# Minibinder edits against a PIN domain-containing protein

The target is a PIN domain-containing protein from the Terrabacteria group.

Target sequence: MRNKLRYVVDTNVIISALLFETSKPAKVFKYALKNGEILLSVELLEELNNVLRREKFNRYVTSEEREEFLETLVDRAILVEITEEVKVCRDPKDDRILELAISGRADYIISGDRDLLVLNPFRGVKVVTAEEFLQTVQTEQLNE

Starting minibinder sequence: SAGEYLRALFKLMIELGLSHETLKTLVKEFLRAGMAIQEAGGGDEALRRAKERQRARVKAVAAQ

Modelled complex:
Amino acid sequence: MRNKLRYVVDTNVIISALLFETSKPAKVFKYALKNGEILLSVELLEELNNVLRREKFNRYVTSEEREEFLETLVDRAILVEITEEVKVCRDPKDDRILELAISGRADYIISGDRDLLVLNPFRGVKVVTAEEFLQTVQTEQLNE
Amino acid sequence: SAGEYLRALFKLMIELGLSHETLKTLVKEFLRAGMAIQEAGGGDEALRRAKERQRARVKAVAAQ
């Protein structure tokens, strides 16, 4: 029996957590790193690296800061091999998030993407926003 | 494509039975190498040579 929850955090939420230290994405990301396990695929890692190299983000992070963030993420996460194919979303990019969650037996997907949020729950995986997740944490802490 | 290459390389690491700690070490190593090539403005030849080194590195680690 596992005693830690497993999280998939989509690319935009991870980037928001990096750029805005006091944001709800950042709070969820820190909570998941401390109290659970963040799942990561090499596909998601590569997408994150490609997005963070885009010109519009160079104003906010240096290449050294990007490297440190990605390496820390690899160190702290659970690297998951994608073993299941999922074809349920109209946008194939969202299927990659679902595939990671199913292959890694996630408890949560943290996303602001409406195309993912409408699937909640997906095969037992809860699909929620950062704000919705933080409300759940507050409720669980009160009941313990 | 670069995404397909990295996925195949990770799958090879898993198939060769590398430990989770070793997987992380190699993934970080390959991420750093890719960034260094991009910062230097490396072209297709530099990327191809790096990929050859990465595959050789994985096989060498697994052979221990």

All structures and binding outcomes here are predictions, with no experimental measurements behind them.

## Helix 1 and the middle of helix 2

For this binder, Val27 to Ala is predicted to hinder binding severely. The comparison is with the template, meaning the best design so far, which for now is the starting sequence. Binder Val27 sits in helix 2 and rests against target Val74 and Leu79. With Ala there, the mutant has no reliable modelled position on the target. A likely reason is that a lone methyl group is too small to fill the space beside this hydrophobic patch, and Val27 stays.

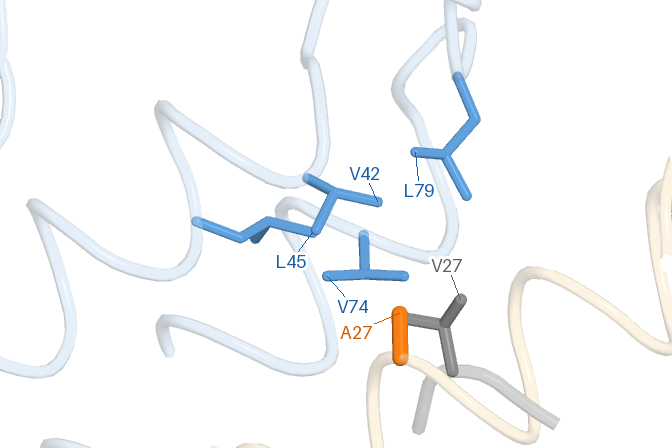
Binder Val27 to Ala, with the old side chain in gray, the new one in orange, and target Val42, Leu45, Val74 and Leu79 in blue. Only one of the repeated predictions is pictured each time, with dashes for its possible hydrogen bonds; the discussion ignores those that don't recur across predictions.

For the mutant combining Leu6 to Lys and Lys11 to Arg, predicted affinity falls far below the template's. Both edits lie in binder helix 1, where Leu6 covers target Val42 and Lys11 only grazes target Glu81. The mutant cannot be placed with confidence. Putting a charge against a valine looks more disruptive than exchanging basic residues at the rim, but the two effects are not separated.

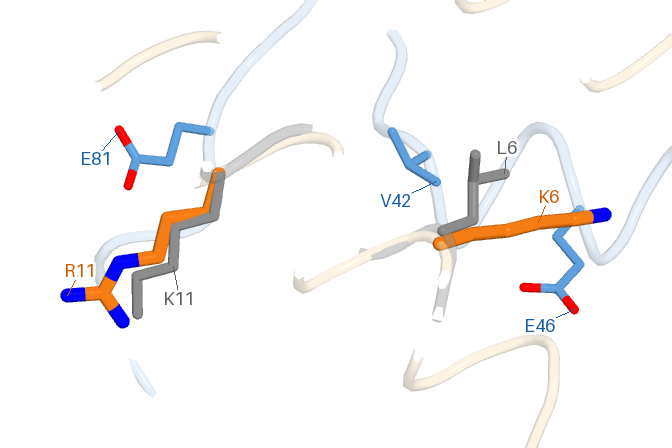
Binder Leu6 to Lys and Lys11 to Arg, with target Val42, Glu46 and Glu81.

The binder is changed by Ala2 to His and Lys28 to Arg, and what follows is a large predicted impairment of binding. In the template, Ala2 hardly reaches target Glu46, whereas Lys28 lies across target Glu71, Val74 and Asp75 and forms a salt bridge with the aspartate. No dependable complex emerges for the mutant. Arg keeps the charge, so its broader tip may fit poorly here, although His2 could also be responsible.

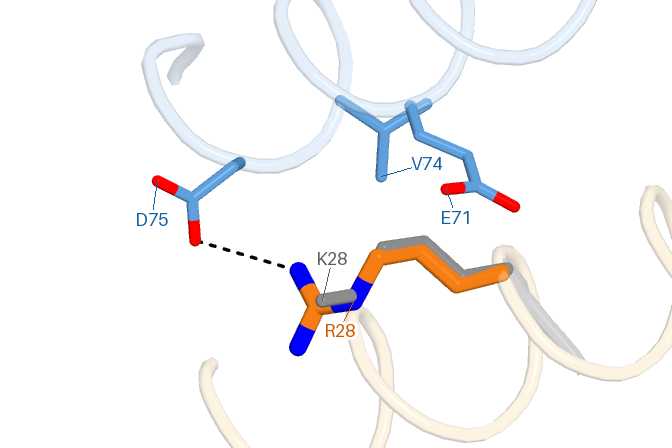
Binder Lys28 to Arg, with target Glu71, Val74 and Asp75.

If Arg7 to Lys is applied to the binder, binding is expected to go down sharply. Arg7, in helix 1, forms a salt bridge with target Glu43. Lys still touches that glutamate but no longer pairs with its charge, and the distant salt bridge from binder Glu39 to target Arg66 also disappears. This may reflect a shift in how the whole binder sits, but the contacts alone do not account for so large a drop.

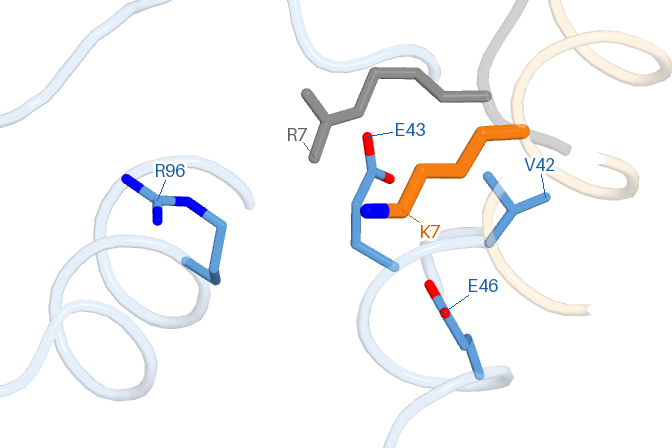
Binder Arg7 to Lys, with target Val42, Glu43, Glu46 and Arg96.

An edit is made to the binder: Phe10 to Asn. The predicted outcome for binding is a steep decline. The Phe10 ring reaches from helix 1 to target Val42, Leu79 and Glu81, spanning a helix and a loop of the target. Asn is smaller and polar, and the mutant finds no convincing bound arrangement. It probably cannot cover the nonpolar surface that the ring shields from water.

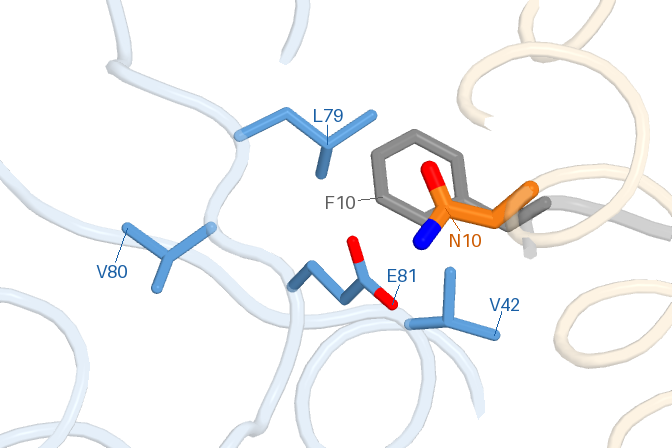
Binder Phe10 to Asn, with target Val42, Leu79, Val80 and Glu81.

With Arg7 to Tyr and Lys11 to Tyr together, affinity is predicted to decrease greatly. The binder gives up the positive charge paired with target Glu43 and another near target Glu81, and its placement becomes uncertain. Bulky neutral rings may suit this acidic surface poorly, though neither edit can be blamed alone. The starting sequence remains the template.

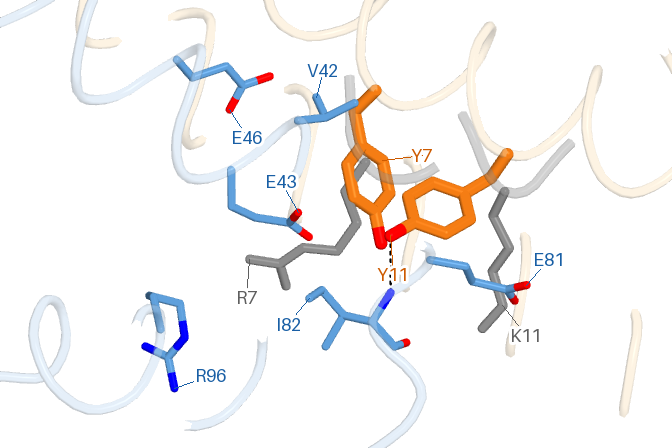
Binder Arg7 to Tyr and Lys11 to Tyr, with target residues including Val42, Glu43, Glu46 and Glu81.

## Along helix 2

For this binder, the pair His20 to Gln and Thr25 to Glu is predicted to help binding. Binder His20 leans on target Ile78 and Leu79, while Gln keeps the Leu79 contact and hydrogen-bonds to that residue's backbone. Loops often leave backbone groups free for such a flexible amide. Binder Thr25 has no lasting contact, and Glu there brings a like charge near target Asp75, which would ordinarily be unfavorable. The gain cannot be assigned to either edit, and both pass into the template.

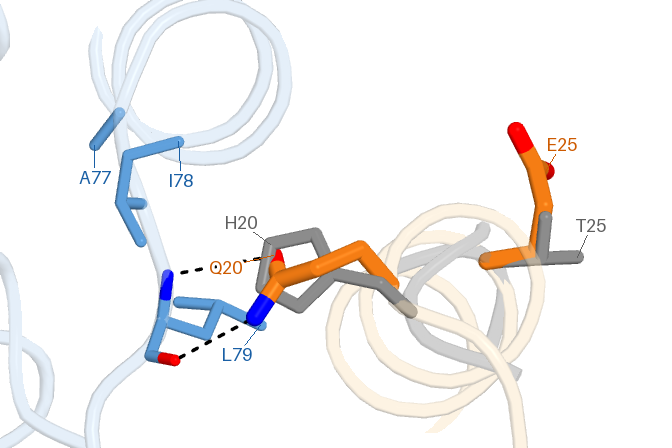
Binder His20 to Gln and Thr25 to Glu, with target Ala77, Ile78 and Leu79.

For the Met35 to Arg mutant, computed affinity stays about level with the new template. Binder Met35 lies against target Glu67, and Arg adds a salt bridge to that contact. Meanwhile binder Val27 loses touch with target Leu79, and binder Leu31 with target Leu70. The new charge pair and the lost hydrophobic packing may cancel out. Met35 is retained.

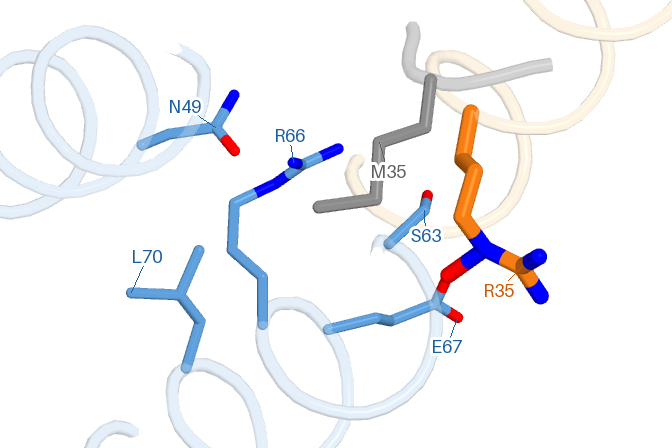
Binder Met35 to Arg, with target Asn49, Ser63, Arg66, Glu67 and Leu70.

The binder is changed by Leu31 to Asn, and modelled binding is heavily impaired. Leu31 projects from the middle of helix 2 onto target Asn49 and Leu70. The mutant gives no trustworthy bound structure, so its contacts are unknown. A short amide presumably makes a poor partner for the target's leucine, since it is costly to take out of water without a hydrogen bond in return.

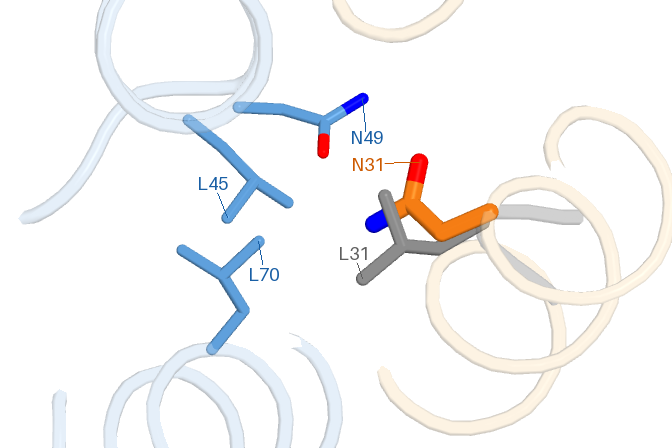
Binder Leu31 to Asn, superimposed on the template's bound position, with target Leu45, Asn49 and Leu70.

If Gly34 to Val is applied to the binder, predicted binding goes up. Neither residue makes a steady contact with the target. Nearby, however, binder Met35 gains contact with target Arg66 and binder Gln38 hydrogen-bonds to target Asn49, while binder Val27 parts from target Val74. Glycine makes helices flexible, so Val may act indirectly by steadying helix 2 or adjusting its position. Val34 joins the template.

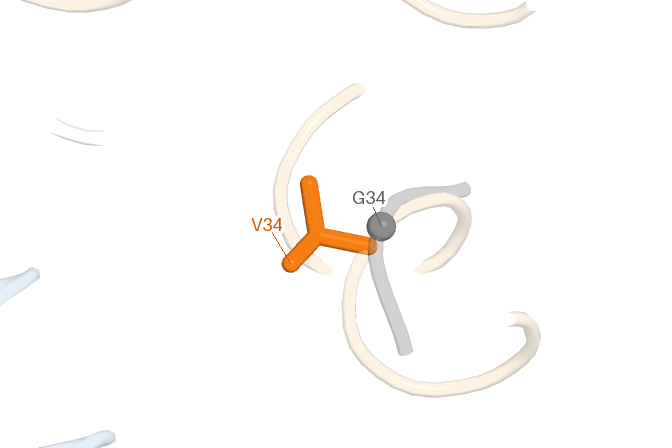
Binder Gly34 to Val, with no target residue near enough to be drawn.

## Facing the target's acidic side chains

Two edits are made to the binder: Arg7 to His and Phe10 to Thr. The computed outcome for binding is a large decline. His7 stays against target Glu43, with a hydrogen bond in place of the salt bridge. Where Phe10 covers target Val42, Leu79, Val80 and Glu81, Thr merely brushes Val42. New contacts from binder Leu23 to target Leu79 and from binder Val27 to target Val42 do not compensate. Loss of the ring is a plausible cause, given the Asn10 mutant, but His7 may contribute.

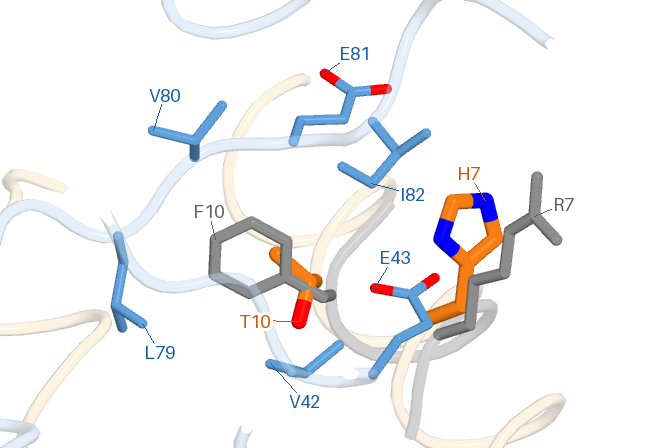
Binder Arg7 to His and Phe10 to Thr, with target residues including Val42, Glu43, Leu79 and Glu81.

With Lys28 to His, affinity is expected to decrease markedly. Binder His28 still meets target Glu71 and Val74, but offers target Asp75 a hydrogen bond where Lys makes a salt bridge. Binder Val27 regains target Val74, to little apparent benefit. His is shorter and mostly uncharged, which suggests that this site favors the combination Lys provides: a slender nonpolar stem and a positive tip.

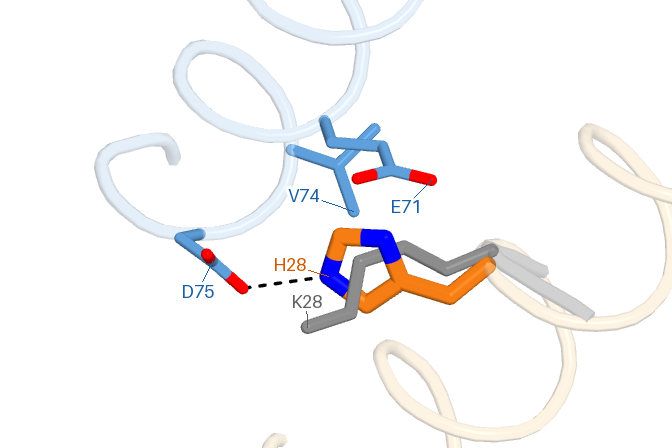
Binder Lys28 to His, with target Glu71, Val74 and Asp75.

For this binder, Ala2 to Trp helps predicted binding. At the start of helix 1, Ala scarcely meets target Glu46, whereas the broad indole of Trp lies against both Glu46 and Asn49 of the target. Helix 2 also gains hydrophobic contacts, with binder Val27, Leu31 and Met35 reaching target Val74, Leu45 and Leu70, respectively. The ring appears to extend the edge of the interface and may seat the rest more snugly. Trp2 is carried forward in the template.

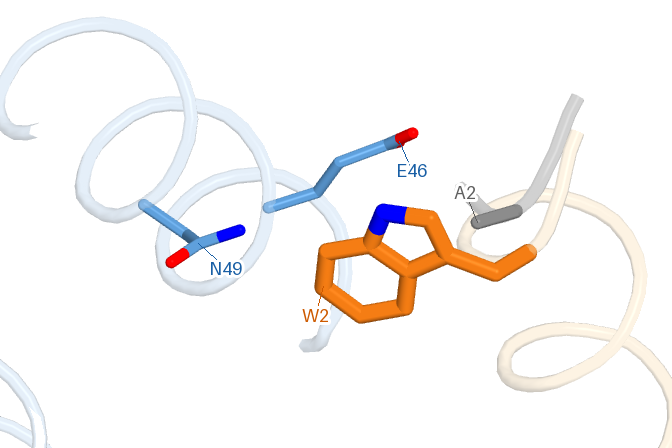
Binder Ala2 to Trp, with target Glu46 and Asn49.

For the mutant with Trp2 to Lys and Arg32 to His, modelled affinity falls relative to the template. Binder Lys2 makes no stable contact, even with acidic target Glu46 nearby. In helix 2, position 32 trades its salt bridge with target Glu71 for contact and a hydrogen bond with target Glu67. Binder Leu6 picks up target Glu46, and binder Met35 loses target Leu70. Removing the indole probably costs something, given its advantage over Ala, but the lost salt bridge may matter too.

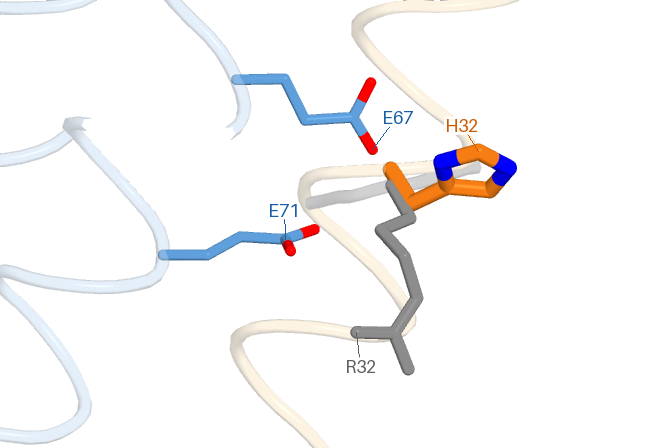
Binder Arg32 to His, with target Glu67 and Glu71.

## The target's Leu79 loop and neighboring helices

The binder is changed by Gln20 to Arg, with essentially no net effect on predicted binding. Arg gives up the hydrogen bond to the backbone of target Leu79 and only skims that residue and target Ile78. Binder Phe10 also loses contact with target Val80. The hydrogen bond therefore seems dispensable, which cautions against crediting it for the earlier gain from Gln20 and Glu25. The template keeps Gln20.

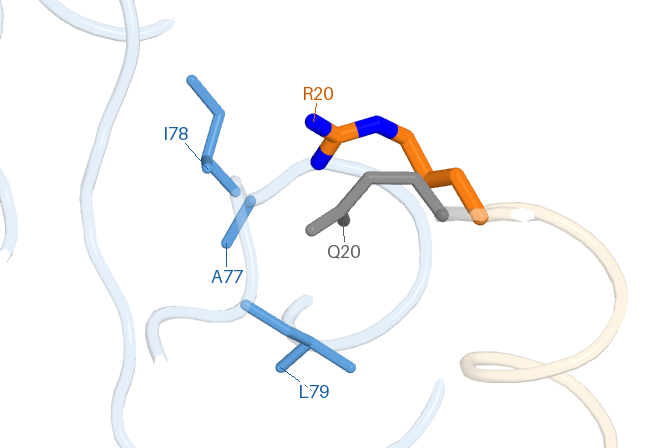
Binder Gln20 to Arg, with target Ala77, Ile78 and Leu79.

If Arg7 to Pro and Leu23 to Ser are applied to the binder, computed binding stays roughly flat. Pro7 keeps contact with target Val42 and Glu43 but lacks the salt bridges that Arg7 now makes with target Glu43 and Glu46. Ser23, in helix 2, loses the light touch of Leu on target Leu79. Binder Lys24 gains a hydrogen bond to the backbone of target Val74 but stops resting on target Asp75. Binder Arg32 reaches target Glu67, and binder Val27 lifts off target Val74 and Leu79.

The contacts do not explain why these losses are tolerated, especially with proline in a helix. They do suggest that a salt bridge at binder position 7 is not essential in this template. Neither edit is kept.

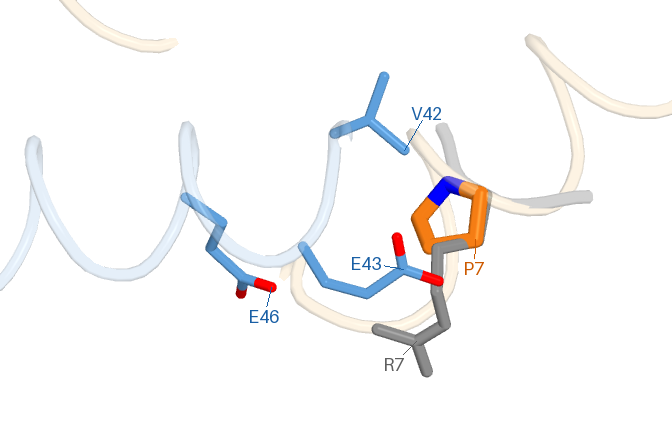
Binder Arg7 to Pro, with target Val42, Glu43 and Glu46.

An edit is made to the binder: Phe10 to Tyr. The expected outcome for binding is a decline. Tyr hydrogen-bonds to the backbone of target Leu79 and still lies against that residue and target Glu81, but it leaves target Val42 and Val80. Binder Gln20 and Lys24 both stop packing against target Leu79, although Lys24 gains a hydrogen bond to the backbone of target Val74. Accommodating the hydroxyl seems to draw the ring out of its hydrophobic seat.

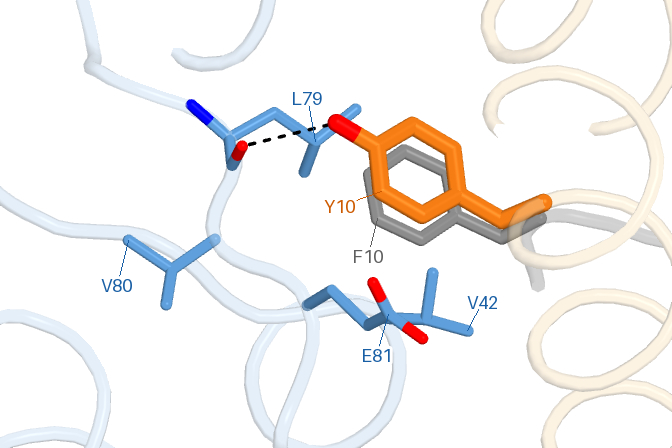
Binder Phe10 to Tyr, with target Val42, Leu79, Val80 and Glu81.

With Met35 to Leu, affinity is predicted to stay about where it is. Binder Met35 now spans target Arg66, Glu67 and Leu70, of which the shorter, branched Leu reaches only Glu67. Binder Leu31 also loses target Leu45. Together with the Arg35 mutant, this suggests a forgiving position that accepts several fairly large side chains. The template is unchanged.

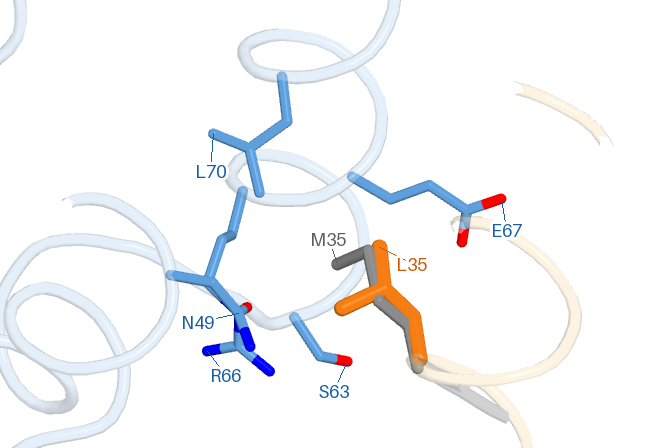
Binder Met35 to Leu, with target Asn49, Ser63, Arg66, Glu67 and Leu70.

For this binder, Phe10 to Tyr combined with Leu23 to Tyr is predicted to hinder binding greatly. Tyr23 settles against target Leu79, which Leu only grazes, while Tyr10 retains just target Glu81. Binder Gln20 and Val27 lose their packing against target Leu79, as does binder Lys24 against target Asp75. Binder Trp2 adds contact with target Leu45 and a backbone hydrogen bond to target Glu46. The drop is larger than with Tyr10 alone, so the second ring may crowd its neighbors away from the loop.

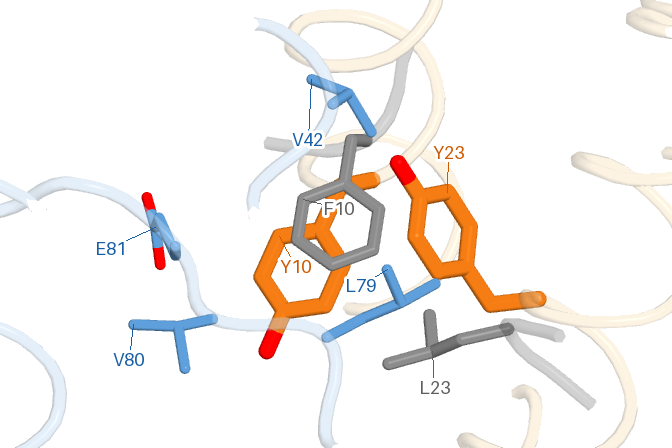
Binder Phe10 to Tyr and Leu23 to Tyr, with target Val42, Leu79, Val80 and Glu81.

## The whole interface

The best design overall carries Ala2 to Trp, His20 to Gln, Thr25 to Glu and Gly34 to Val. It is predicted to bind far better than the starting design, and its interface is modelled with confidence.

Final minibinder sequence: SWGEYLRALFKLMIELGLSQETLKELVKEFLRAVMAIQEAGGGDEALRRAKERQRARVKAVAAQ

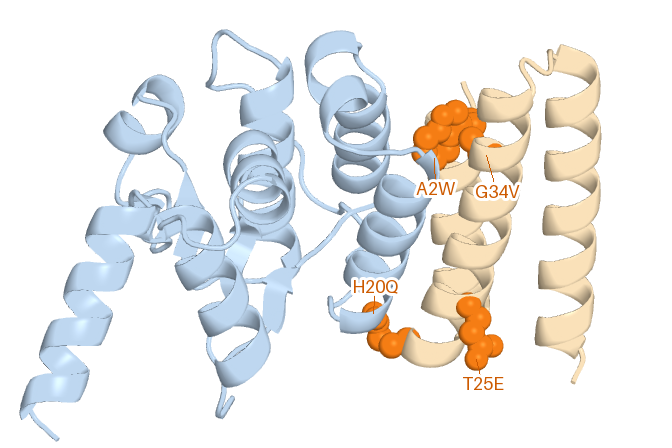
The final complex, with the target in pale blue, the binder in pale orange, and side chains that differ from the start as orange spheres.

The predictions favor a binder with a nonpolar center over target Val42, Leu45, Leu70, Val74 and Leu79. Single edits point to Phe at binder position 10, Val at 27 and Leu at 31, while the case for Leu6 rests on a paired edit. A large aromatic at binder position 2 extends the interface over target Glu46 and Asn49. Val is preferred to Gly at binder position 34, despite making no steady contact.

Around that center, the predictions favor positive side chains facing the target's acidic ones, most clearly binder Lys28 at target Asp75. Binder Arg32 pairs with target Glu71 but is never edited alone. At binder position 7, Arg fares much better than Lys, although Pro is tolerated alongside Ser23 in a later template. Binder positions 20 and 35 allow more variety, and Gln20 and Glu25 are supported only as a pair.

The predictions disfavor shrinking binder Val27, putting small polar residues at positions 10 or 31, replacing Lys28 with His, and adding even a hydroxyl to Phe10, especially with another Tyr at 23. In these models, an extra hydrogen bond or salt bridge is generally not worth giving up the central hydrophobic packing.